Mutating a nanobody against an SRPBCC domain protein

The target was an SRPBCC domain-containing protein from Actinomycetes, possibly one domain of a longer chain.

Target sequence: MPVISSTRDPEARSLTIVCEFAAPVERIWQLWEDPRQLEKWWCPEPFPATFETHDLTPGGTSSYYSTGPAGEFQRAWWATTAVDRPHRIEFDGGLADNDTKAPDPDGSMHGVVTFESVELGGRPATRLTAVTVFDSVPYLEKMLAMGHEEGSKMALNQIDGLLAEVLA

Starting nanobody: DVQLVESGGGLVQAGGSLRLSCAASGFTFSSDAMYWGRQAPGKGREWVSGINWNGGTTYYADSVKGRFTISRDNAKNTLYLQMNNLKPEDTALYYCARVVLFYNGFIYWGQGTQVTVSS

Here is the predicted structure of the unmutated complex.
Amino acid sequence: MPVISSTRDPEARSLTIVCEFAAPVERIWQLWEDPRQLEKWWCPEPFPATFETHDLTPGGTSSYYSTGPAGEFQRAWWATTAVDRPHRIEFDGGLADNDTKAPDPDGSMHGVVTFESVELGGRPATRLTAVTVFDSVPYLEKMLAMGHEEGSKMALNQIDGLLAEVLA
Amino acid sequence: DVQLVESGGGLVQAGGSLRLSCAASGFTFSSDAMYWGRQAPGKGREWVSGINWNGGTTYYADSVKGRFTISRDNAKNTLYLQMNNLKPEDTALYYCARVVLFYNGFIYWGQGTQVTVSS
Repeated sequence: MPVISSTRDPEARSLTIVCEFAAPVERIWQLWEDPRQLEKWWCPEPFPATFETHDLTPGGTSSYYSTGPAGEFQRAWWATTAVDRPHRIEFDGGLADNDTKAPDPDGSMHGVVTFESVELGGRPATRLTAVTVFDSVPYLEKMLAMGHEEGSKMALNQIDGLLAEVLA
Repeated sequence: DVQLVESGGGLVQAGGSLRLSCAASGFTFSSDAMYWGRQAPGKGREWVSGINWNGGTTYYADSVKGRFTISRDNAKNTLYLQMNNLKPEDTALYYCARVVLFYNGFIYWGQGTQVTVSS
């Protein structure tokens, strides 16, 4: 399982997830940069994401939706605030109106993702740290009660399957 | 607190029937899609069936189509799975699941109820 820890910090209104992948940072970065690869893991199966736009540059925006086999549909958004390729991404994100794509005014979250080059058994590997900061403690509590931590871990744990496809 | 409590499992002969129930609390049941999943010994968890908030759209895995029927009673906050013509391959721990699509998708699983189909 790529996820090795997850930690809640209510005082900082944050959730931190740490992953290790047996692949170099440049390969892991592609999974976040390329919308066709990002779609394959961003949401847990069988609830795939579809990215209509994905501009991973400072000030860039991304628009996507997730669907489910019982007809579920929900739009969401990213707004990229900082990029230090291939080591760091900062973005805001949240739900969007399904018809207008307007960001949901009820709340948003700020993500910071870092990609650190490490070694596993003498081979290039990546330690990924994803920190999510929520707008308020009530919003953090709402998102955690809705299963945001579990969903995020499930999504990140799908990455190993994509790495295996390329190597096979 | 979201709680999903499955019941109705048991031991049954091949060709028999069981009806599973899932009692839900801690969320607005009538607003969410609900799913059944299962995990057979030595295998990964798989999706079995799903139903949208009002029962208008259903999903079945190919292996259970025509034999299983998902339903819900929003007044009782209860999800059901009618399982007919059971096969030994249906032996598994059966879970109900609440799915909430937000950001990355969220799945809450119950503790499960065991179904064992003898040949």

The site included two target loops, around W42 to F47 and P69 to A70, strand residues such as E72 and M109, and a mostly helical stretch from M146 to A155. The nanobody met it with all three binding loops (CDR1, CDR2 and CDR3) and its framework residue W47. Numbering runs sequentially along each chain and follows no antibody scheme.

All structures and binding effects described here were computed, and none was measured. Each mutant was made from the best nanobody so far, the incumbent, and compared with it.

1. Y35G/L101V/I107N changed one CDR1 and two CDR3 residues. Y35 had packed against target F47, P69 and E72 and hydrogen-bonded to E72 and the A70 backbone; L101 had grazed target Q74, and I107 had rested on target F47 and M154. Predicted affinity fell, and no reliable binding pose emerged. Losing the tyrosine's contacts was a plausible cause, though the mutations were not separated.

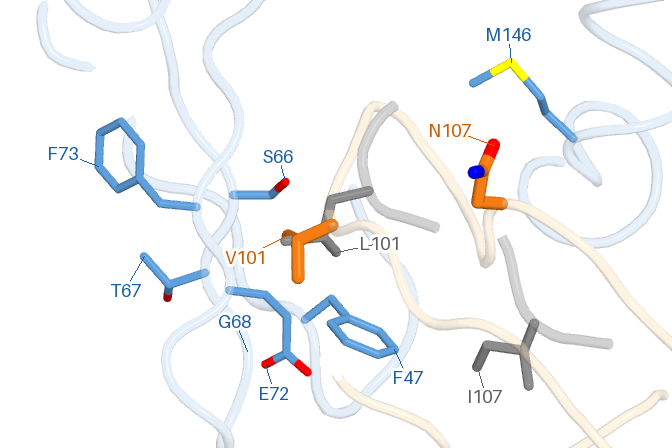
L101V and I107N near target F47, E72 and M146, with old side chains in gray, new ones in orange and target residues in blue. The close-ups each come from a single predicted structure, whose polar contacts are dashed; some don't hold up in repeat predictions, and the text doesn't count them.

2. Y103R/G105A altered CDR3, where Y103 had packed against target W42 and M109, and G105 had brushed target C43, P44 and G151. Predicted affinity was essentially unchanged, so the incumbent stayed. R103 kept both partners, reached target F91 and made a backbone hydrogen bond to target Y64, while A105 met target P44 and F47. The added contacts brought no evident benefit.

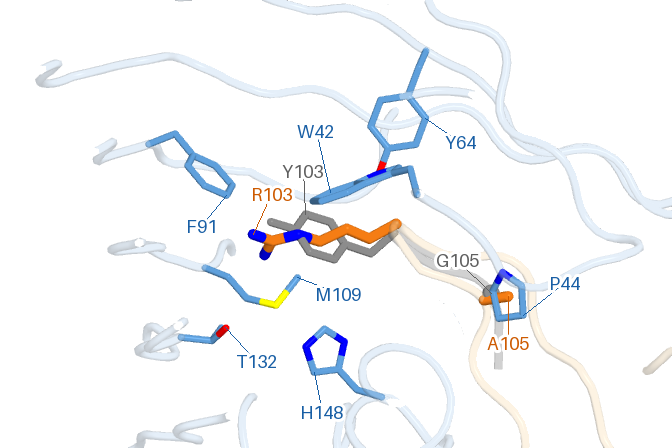
Y103R and G105A with target W42, P44, Y64, F91 and M109.

3. A33K/T57F/Y108F placed a mutation in each CDR. The old residues had touched target E72, A70 and M146, respectively. The calculation disfavored the mutant and could not place it with confidence. Although lysine can pair with glutamate, there may have been too little room for it beside target E72.

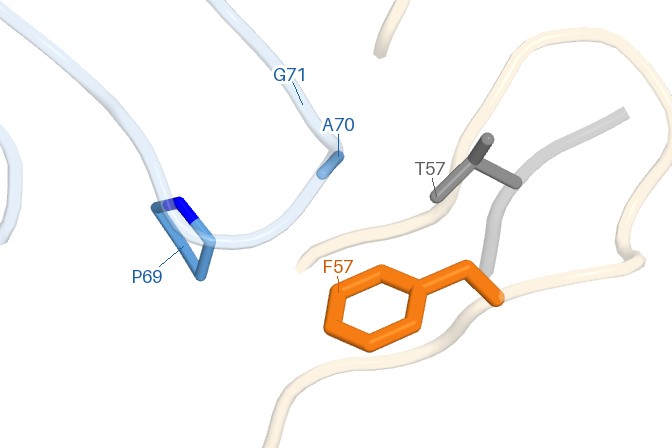
T57F beside target P69, A70 and G71.

4. T57I/F102N replaced a CDR2 threonine lying on target A70 and a CDR3 phenylalanine just reaching target L95. Predicted affinity held about level, and neither mutation was kept. I57 still met target A70, N102 packed against target L95, and binder Y103 added target W78 and G94. Both positions appeared to tolerate a change in polarity.

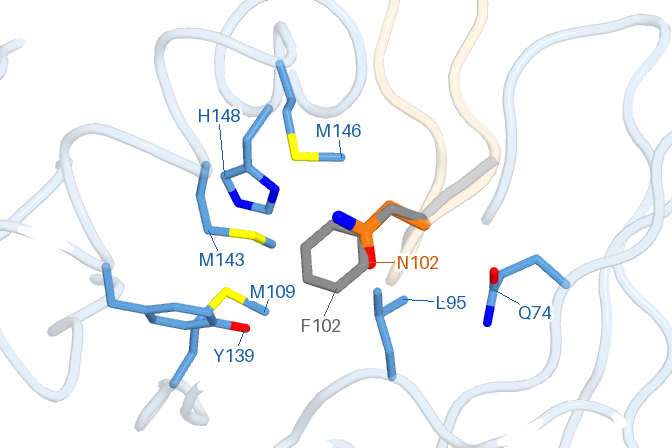
F102N among target Q74, L95, M143 and M146.

5. Y35W/F102L exchanged the tyrosine bonded to target A70 and E72 and the phenylalanine at the edge of target L95. Predicted affinity dropped, with no dependable model of the complex. Tryptophan is bulkier than tyrosine and lacks its hydroxyl, so it may have fitted poorly, although F102L could also have contributed.

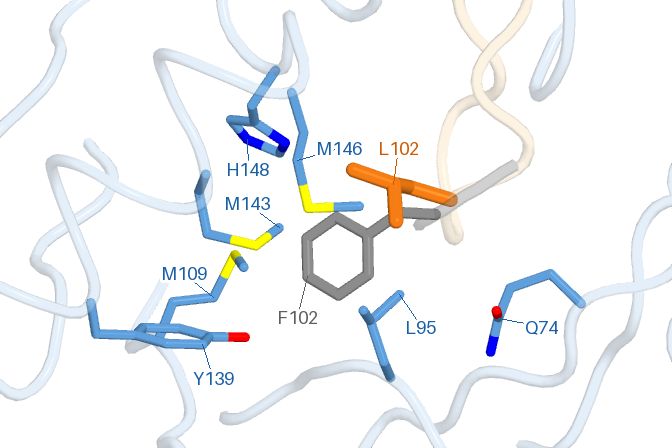
F102L among target Q74, L95, M143 and M146.

6. G50M/N104V changed two lightly engaged residues. G50 in CDR2 had skimmed target A70, and N104 in CDR3 had sat loosely among target W42, G151, S152, A155 and their neighbors. The pair was disfavored by the calculation and its pose was uncertain. Methionine may have crowded the interface, or branched, nonpolar valine may have suited its surroundings poorly.

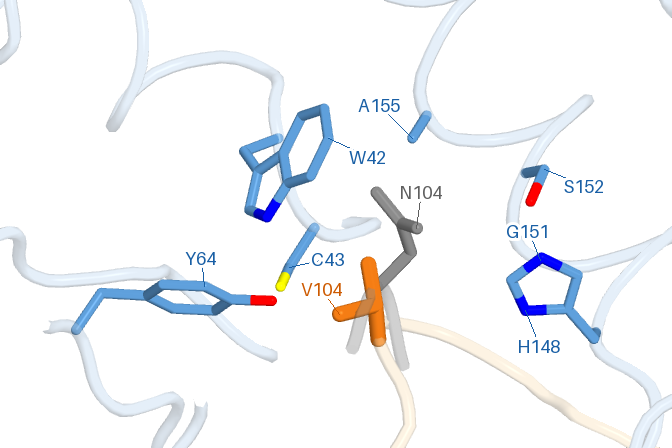
N104V, laid onto the incumbent's pose, with target W42, Y64, S152 and A155.

7. F106Y/I107T introduced hydroxyl groups at two CDR3 positions. F106 had leaned on target M146 and H148, and I107 on target F47 and M154. Predicted affinity declined, and no convincing pose was found. As in the first mutant, a polar residue at 107 may have been a poor partner for those hydrophobic side chains.

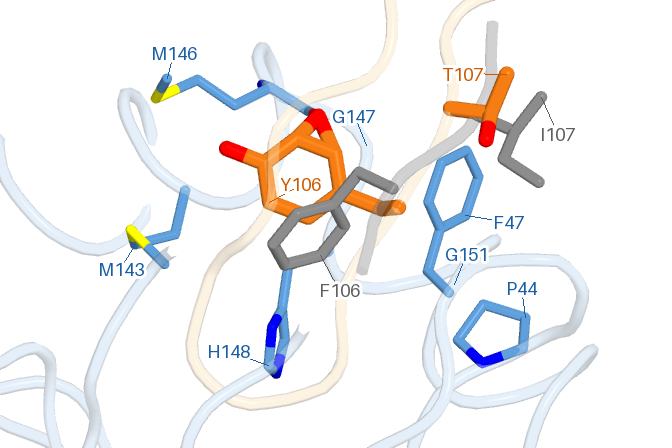
F106Y and I107T with target P44, F47, M146 and H148.

8. Y35N/N104F shortened the residue spanning target F47, P69 and E72 and enlarged the one loosely held near target W42 and S152. The calculation disfavored this combination, leaving its binding mode unresolved. Asparagine probably could not match the tyrosine's reach, though the phenylalanine may have carried its own cost.

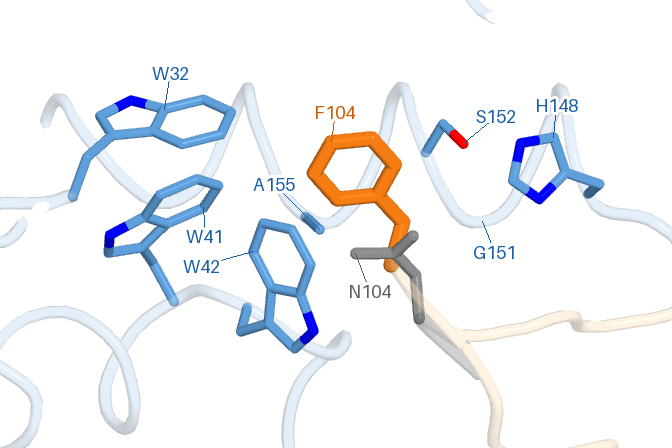
N104F among target W32, W41, W42 and S152.

9. N104H/F106Y replaced the asparagine that had lightly touched target W42 and the helix, and the phenylalanine on target M146 and H148. Predicted affinity rose, and this mutant became the incumbent. H104 hydrogen-bonded to the target W42 backbone and packed against target W42, G151, S152 and A155, while Y106 lay along target G147, E150, G151 and M154. Histidine plausibly filled the space while satisfying a polar backbone group, but the gain belonged to the pair. The result also cast suspicion on I107T in mutant 7.

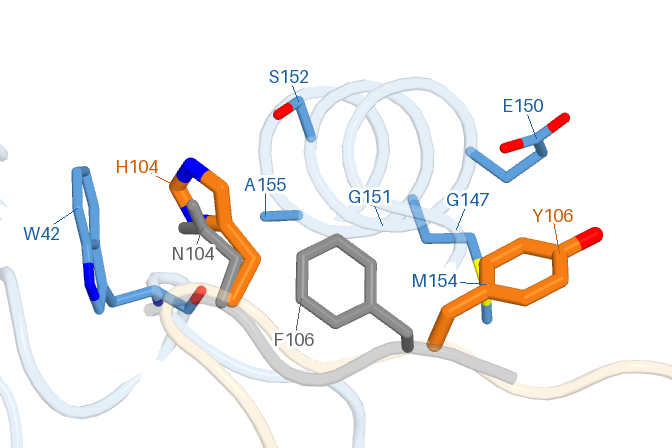
N104H and F106Y with target W42, E150, S152, M154 and A155.

10. N52W/H104M changed a CDR2 asparagine grazing target A70 and the histidine bonded to target W42. Predicted affinity fell. W52 spread over target A70, G71 and E72, and M104 contacted target W41, W42, S152 and L156 without the hydrogen bond. The added packing may not have repaid the loss of that bond.

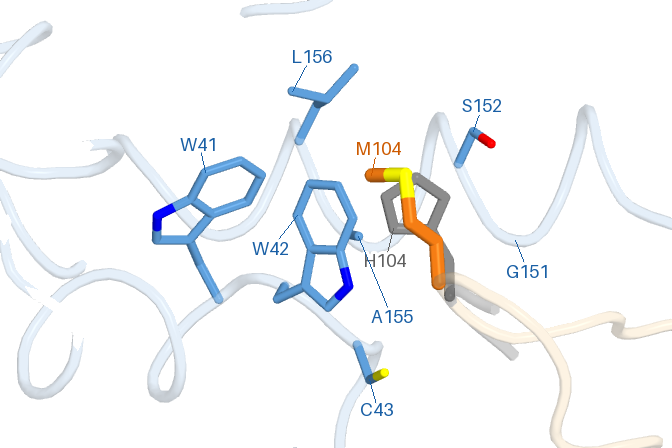
H104M among target W41, W42, S152 and L156.

11. Y35I/Y103D removed two tyrosines. Y35 had held target F47, P69, A70 and E72, while Y103 had nestled among target W42, W78, G93, G94, M109 and H148, its backbone bonded to target Y64. Predicted affinity fell steeply, and no trustworthy pose remained. Burying a carboxylate in a largely nonpolar pocket and losing the Y35 hydrogen bonds were both likely penalties.

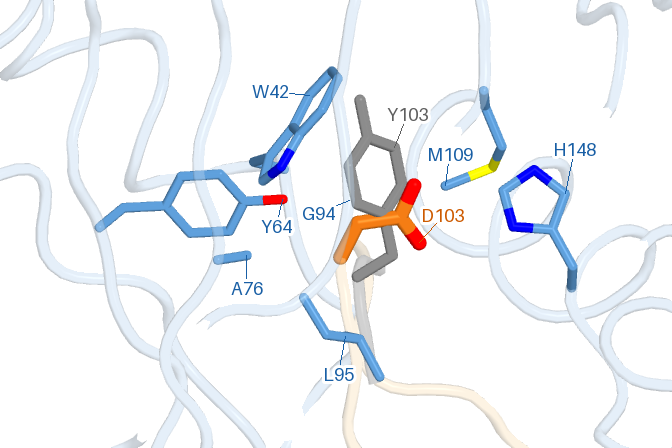
Y103D with target W42, Y64, G94 and M109.

12. V99L/Y108L altered both ends of CDR3. V99 had pressed on target F47, whereas Y108 had no stable target partner in this incumbent. The mutant was strongly disfavored by the calculation and could not be positioned reliably. The longer side chain at 99 may have overfilled the space beside target F47.

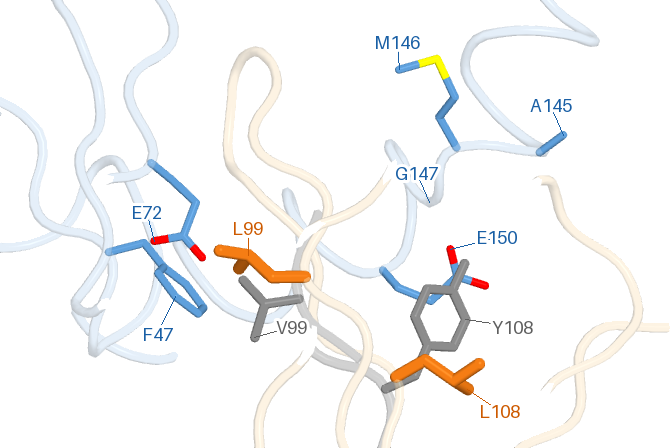
V99L and Y108L with target F47, E72, A145 and M146.

13. T57I/Y103I/G105A changed the threonine on target A70, the tyrosine in the pocket by target W42 and M109, and the glycine brushing target P44 and G151. The calculation favored the mutant, and all three mutations were carried forward. I57 covered target A70 and G71, and A105 met target C43 and P44. I103 packed against target G94, L95, M109 and H148, its backbone bonding to target W42 as well as Y64. Compact hydrophobic side chains may have seated CDR3 better, even though binder I107 lost target M154.

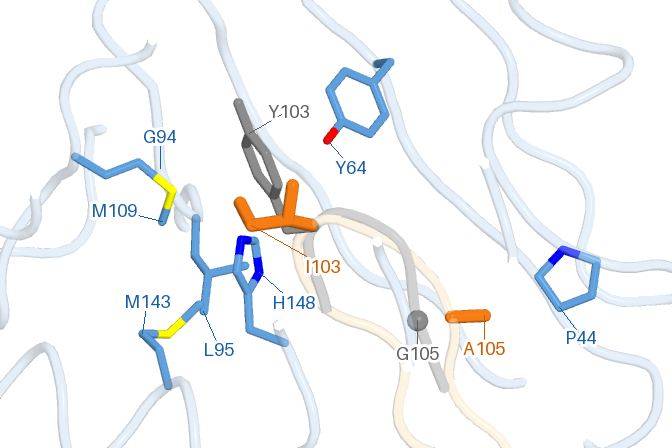
Y103I and G105A with target P44, Y64, L95 and M109.

14. F102N/Y108L removed two aromatic rings. F102 had by now settled against target L95, M143, M146, G147 and H148, while Y108 only skirted target A145 to G147. Predicted affinity increased, giving a new incumbent. N102 retained only target L95, and L108 stayed peripheral. Elsewhere, binder W47 bonded to the target E45 backbone, and binder N52 and L101 gained target A70 and Q74, respectively, although binder A105 and Y106 lost some packing. A broader resettling may explain the gain, and the tolerance of Y108L here pointed to V99L as the problem in mutant 12.

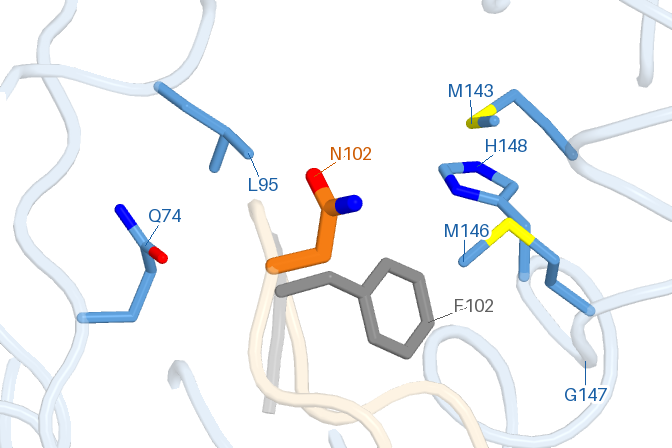
F102N near target L95, M143, M146 and H148.

15. V99F/N102V replaced the valine on target F47 and the asparagine on target L95. There was a large fall in predicted affinity, with no credible pose. This again suggested limited room at 99, although the effect of N102V was not isolated.

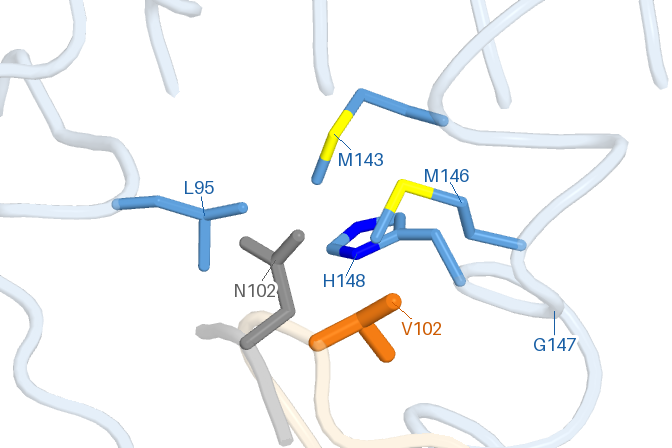
N102V near target L95, M146 and G147.

16. H104R/A105G changed the histidine that had bonded to target W42 and touched target S152, and the alanine on target P44 and F47. The calculation heavily disfavored it. R104 kept the packing partners but lost the hydrogen bond, and G105 made only glancing contacts. An enclosed charge, the missing bond and a more flexible loop could each have contributed.

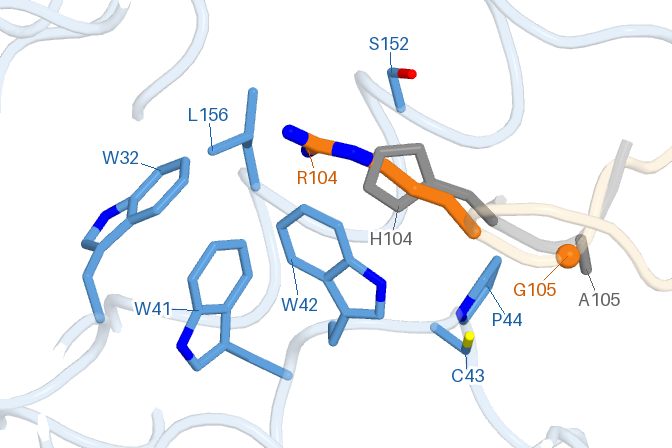
H104R and A105G with target W42, C43, P44 and S152.

17. N52T/I57F altered two CDR2 residues that had both rested on target A70. Predicted affinity dropped sharply. Both new residues still touched it, and F57 added target G71, but binder W47 lost its bond to target E45. The nanobody may have shifted, yet the contacts did not readily explain so large a fall.

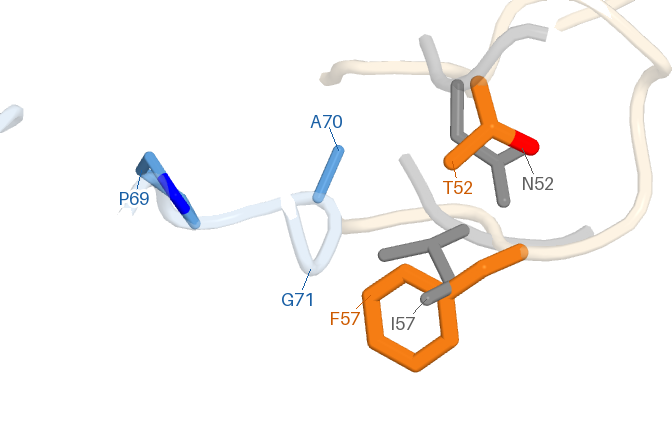
I57F and N52T beside target P69, A70 and G71.

18. Y59W/Y106W enlarged two aromatic residues. Y59 in CDR2 had lain on target P69, and Y106 had contacted target M143, M146, G147 and H148, hydrogen-bonding to the last. Predicted affinity rose, and both mutations were kept. W59 remained on target P69, and W106 covered target M146, G147 and E150. Broader rings may have suited these surfaces, though the contacts alone did not account for the gain: the hydrogen bond disappeared, as did packing between binder I107 and target M154.

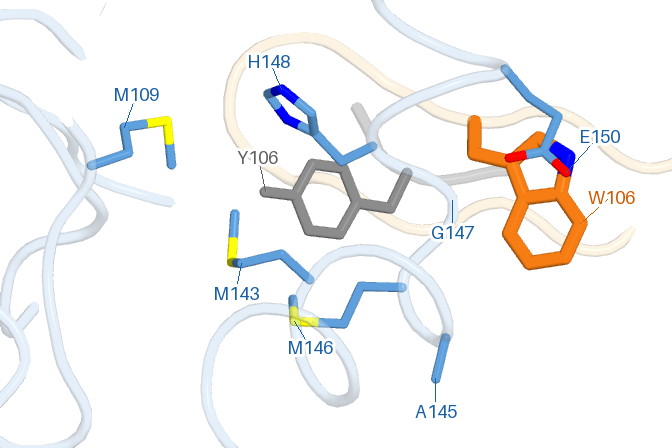
Y106W with target M146, G147, H148 and E150.

Mutant 18 was the best design overall, with predicted affinity far above that of the start and a confidently modelled interface. It carried T57I/Y59W/F102N/Y103I/N104H/G105A/F106W/Y108L.

Final nanobody: DVQLVESGGGLVQAGGSLRLSCAASGFTFSSDAMYWGRQAPGKGREWVSGINWNGGITWYADSVKGRFTISRDNAKNTLYLQMNNLKPEDTALYYCARVVLNIHAWILWGQGTQVTVSS

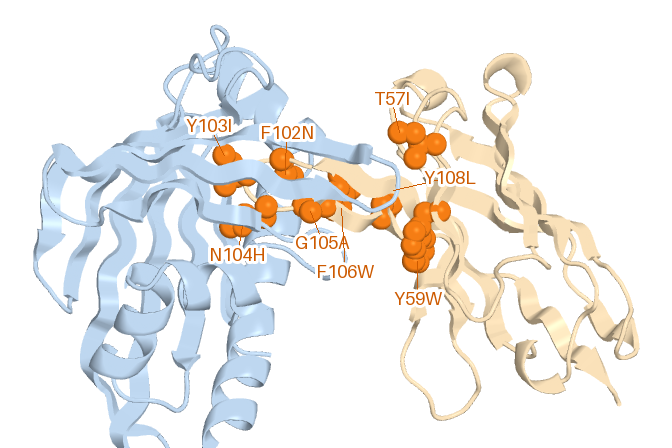
The whole final complex, with the target in pale blue, the nanobody in pale orange and side chains that differ from the start as orange spheres.

Against this target, the predictions favored a closely fitted hydrophobic cluster around target F47, built from binder Y35, W47, V99, L101 and I107. Y35 also supplied hydrogen bonds to target A70 and E72, and every mutant replacing it was disfavored. In CDR2, the preferred combination was N52 and I57 on target A70, with a broad aromatic residue at 59 on target P69.

In CDR3, the calculation favored a compact hydrophobic residue at 103 with its backbone bonded to target W42 and Y64, histidine at 104 bonded to the target W42 backbone, alanine at 105 on target P44, and a large aromatic residue at 106 along the helix. Asparagine suited 102, where it finally bonded to the backbone of target M146 and G147.

The predictions argued against larger residues at 99, polar ones at 107, aspartate at 103, phenylalanine at 57 and giving up the histidine at 104. Because mutations were always made in groups, each of these single-position preferences remains an inference.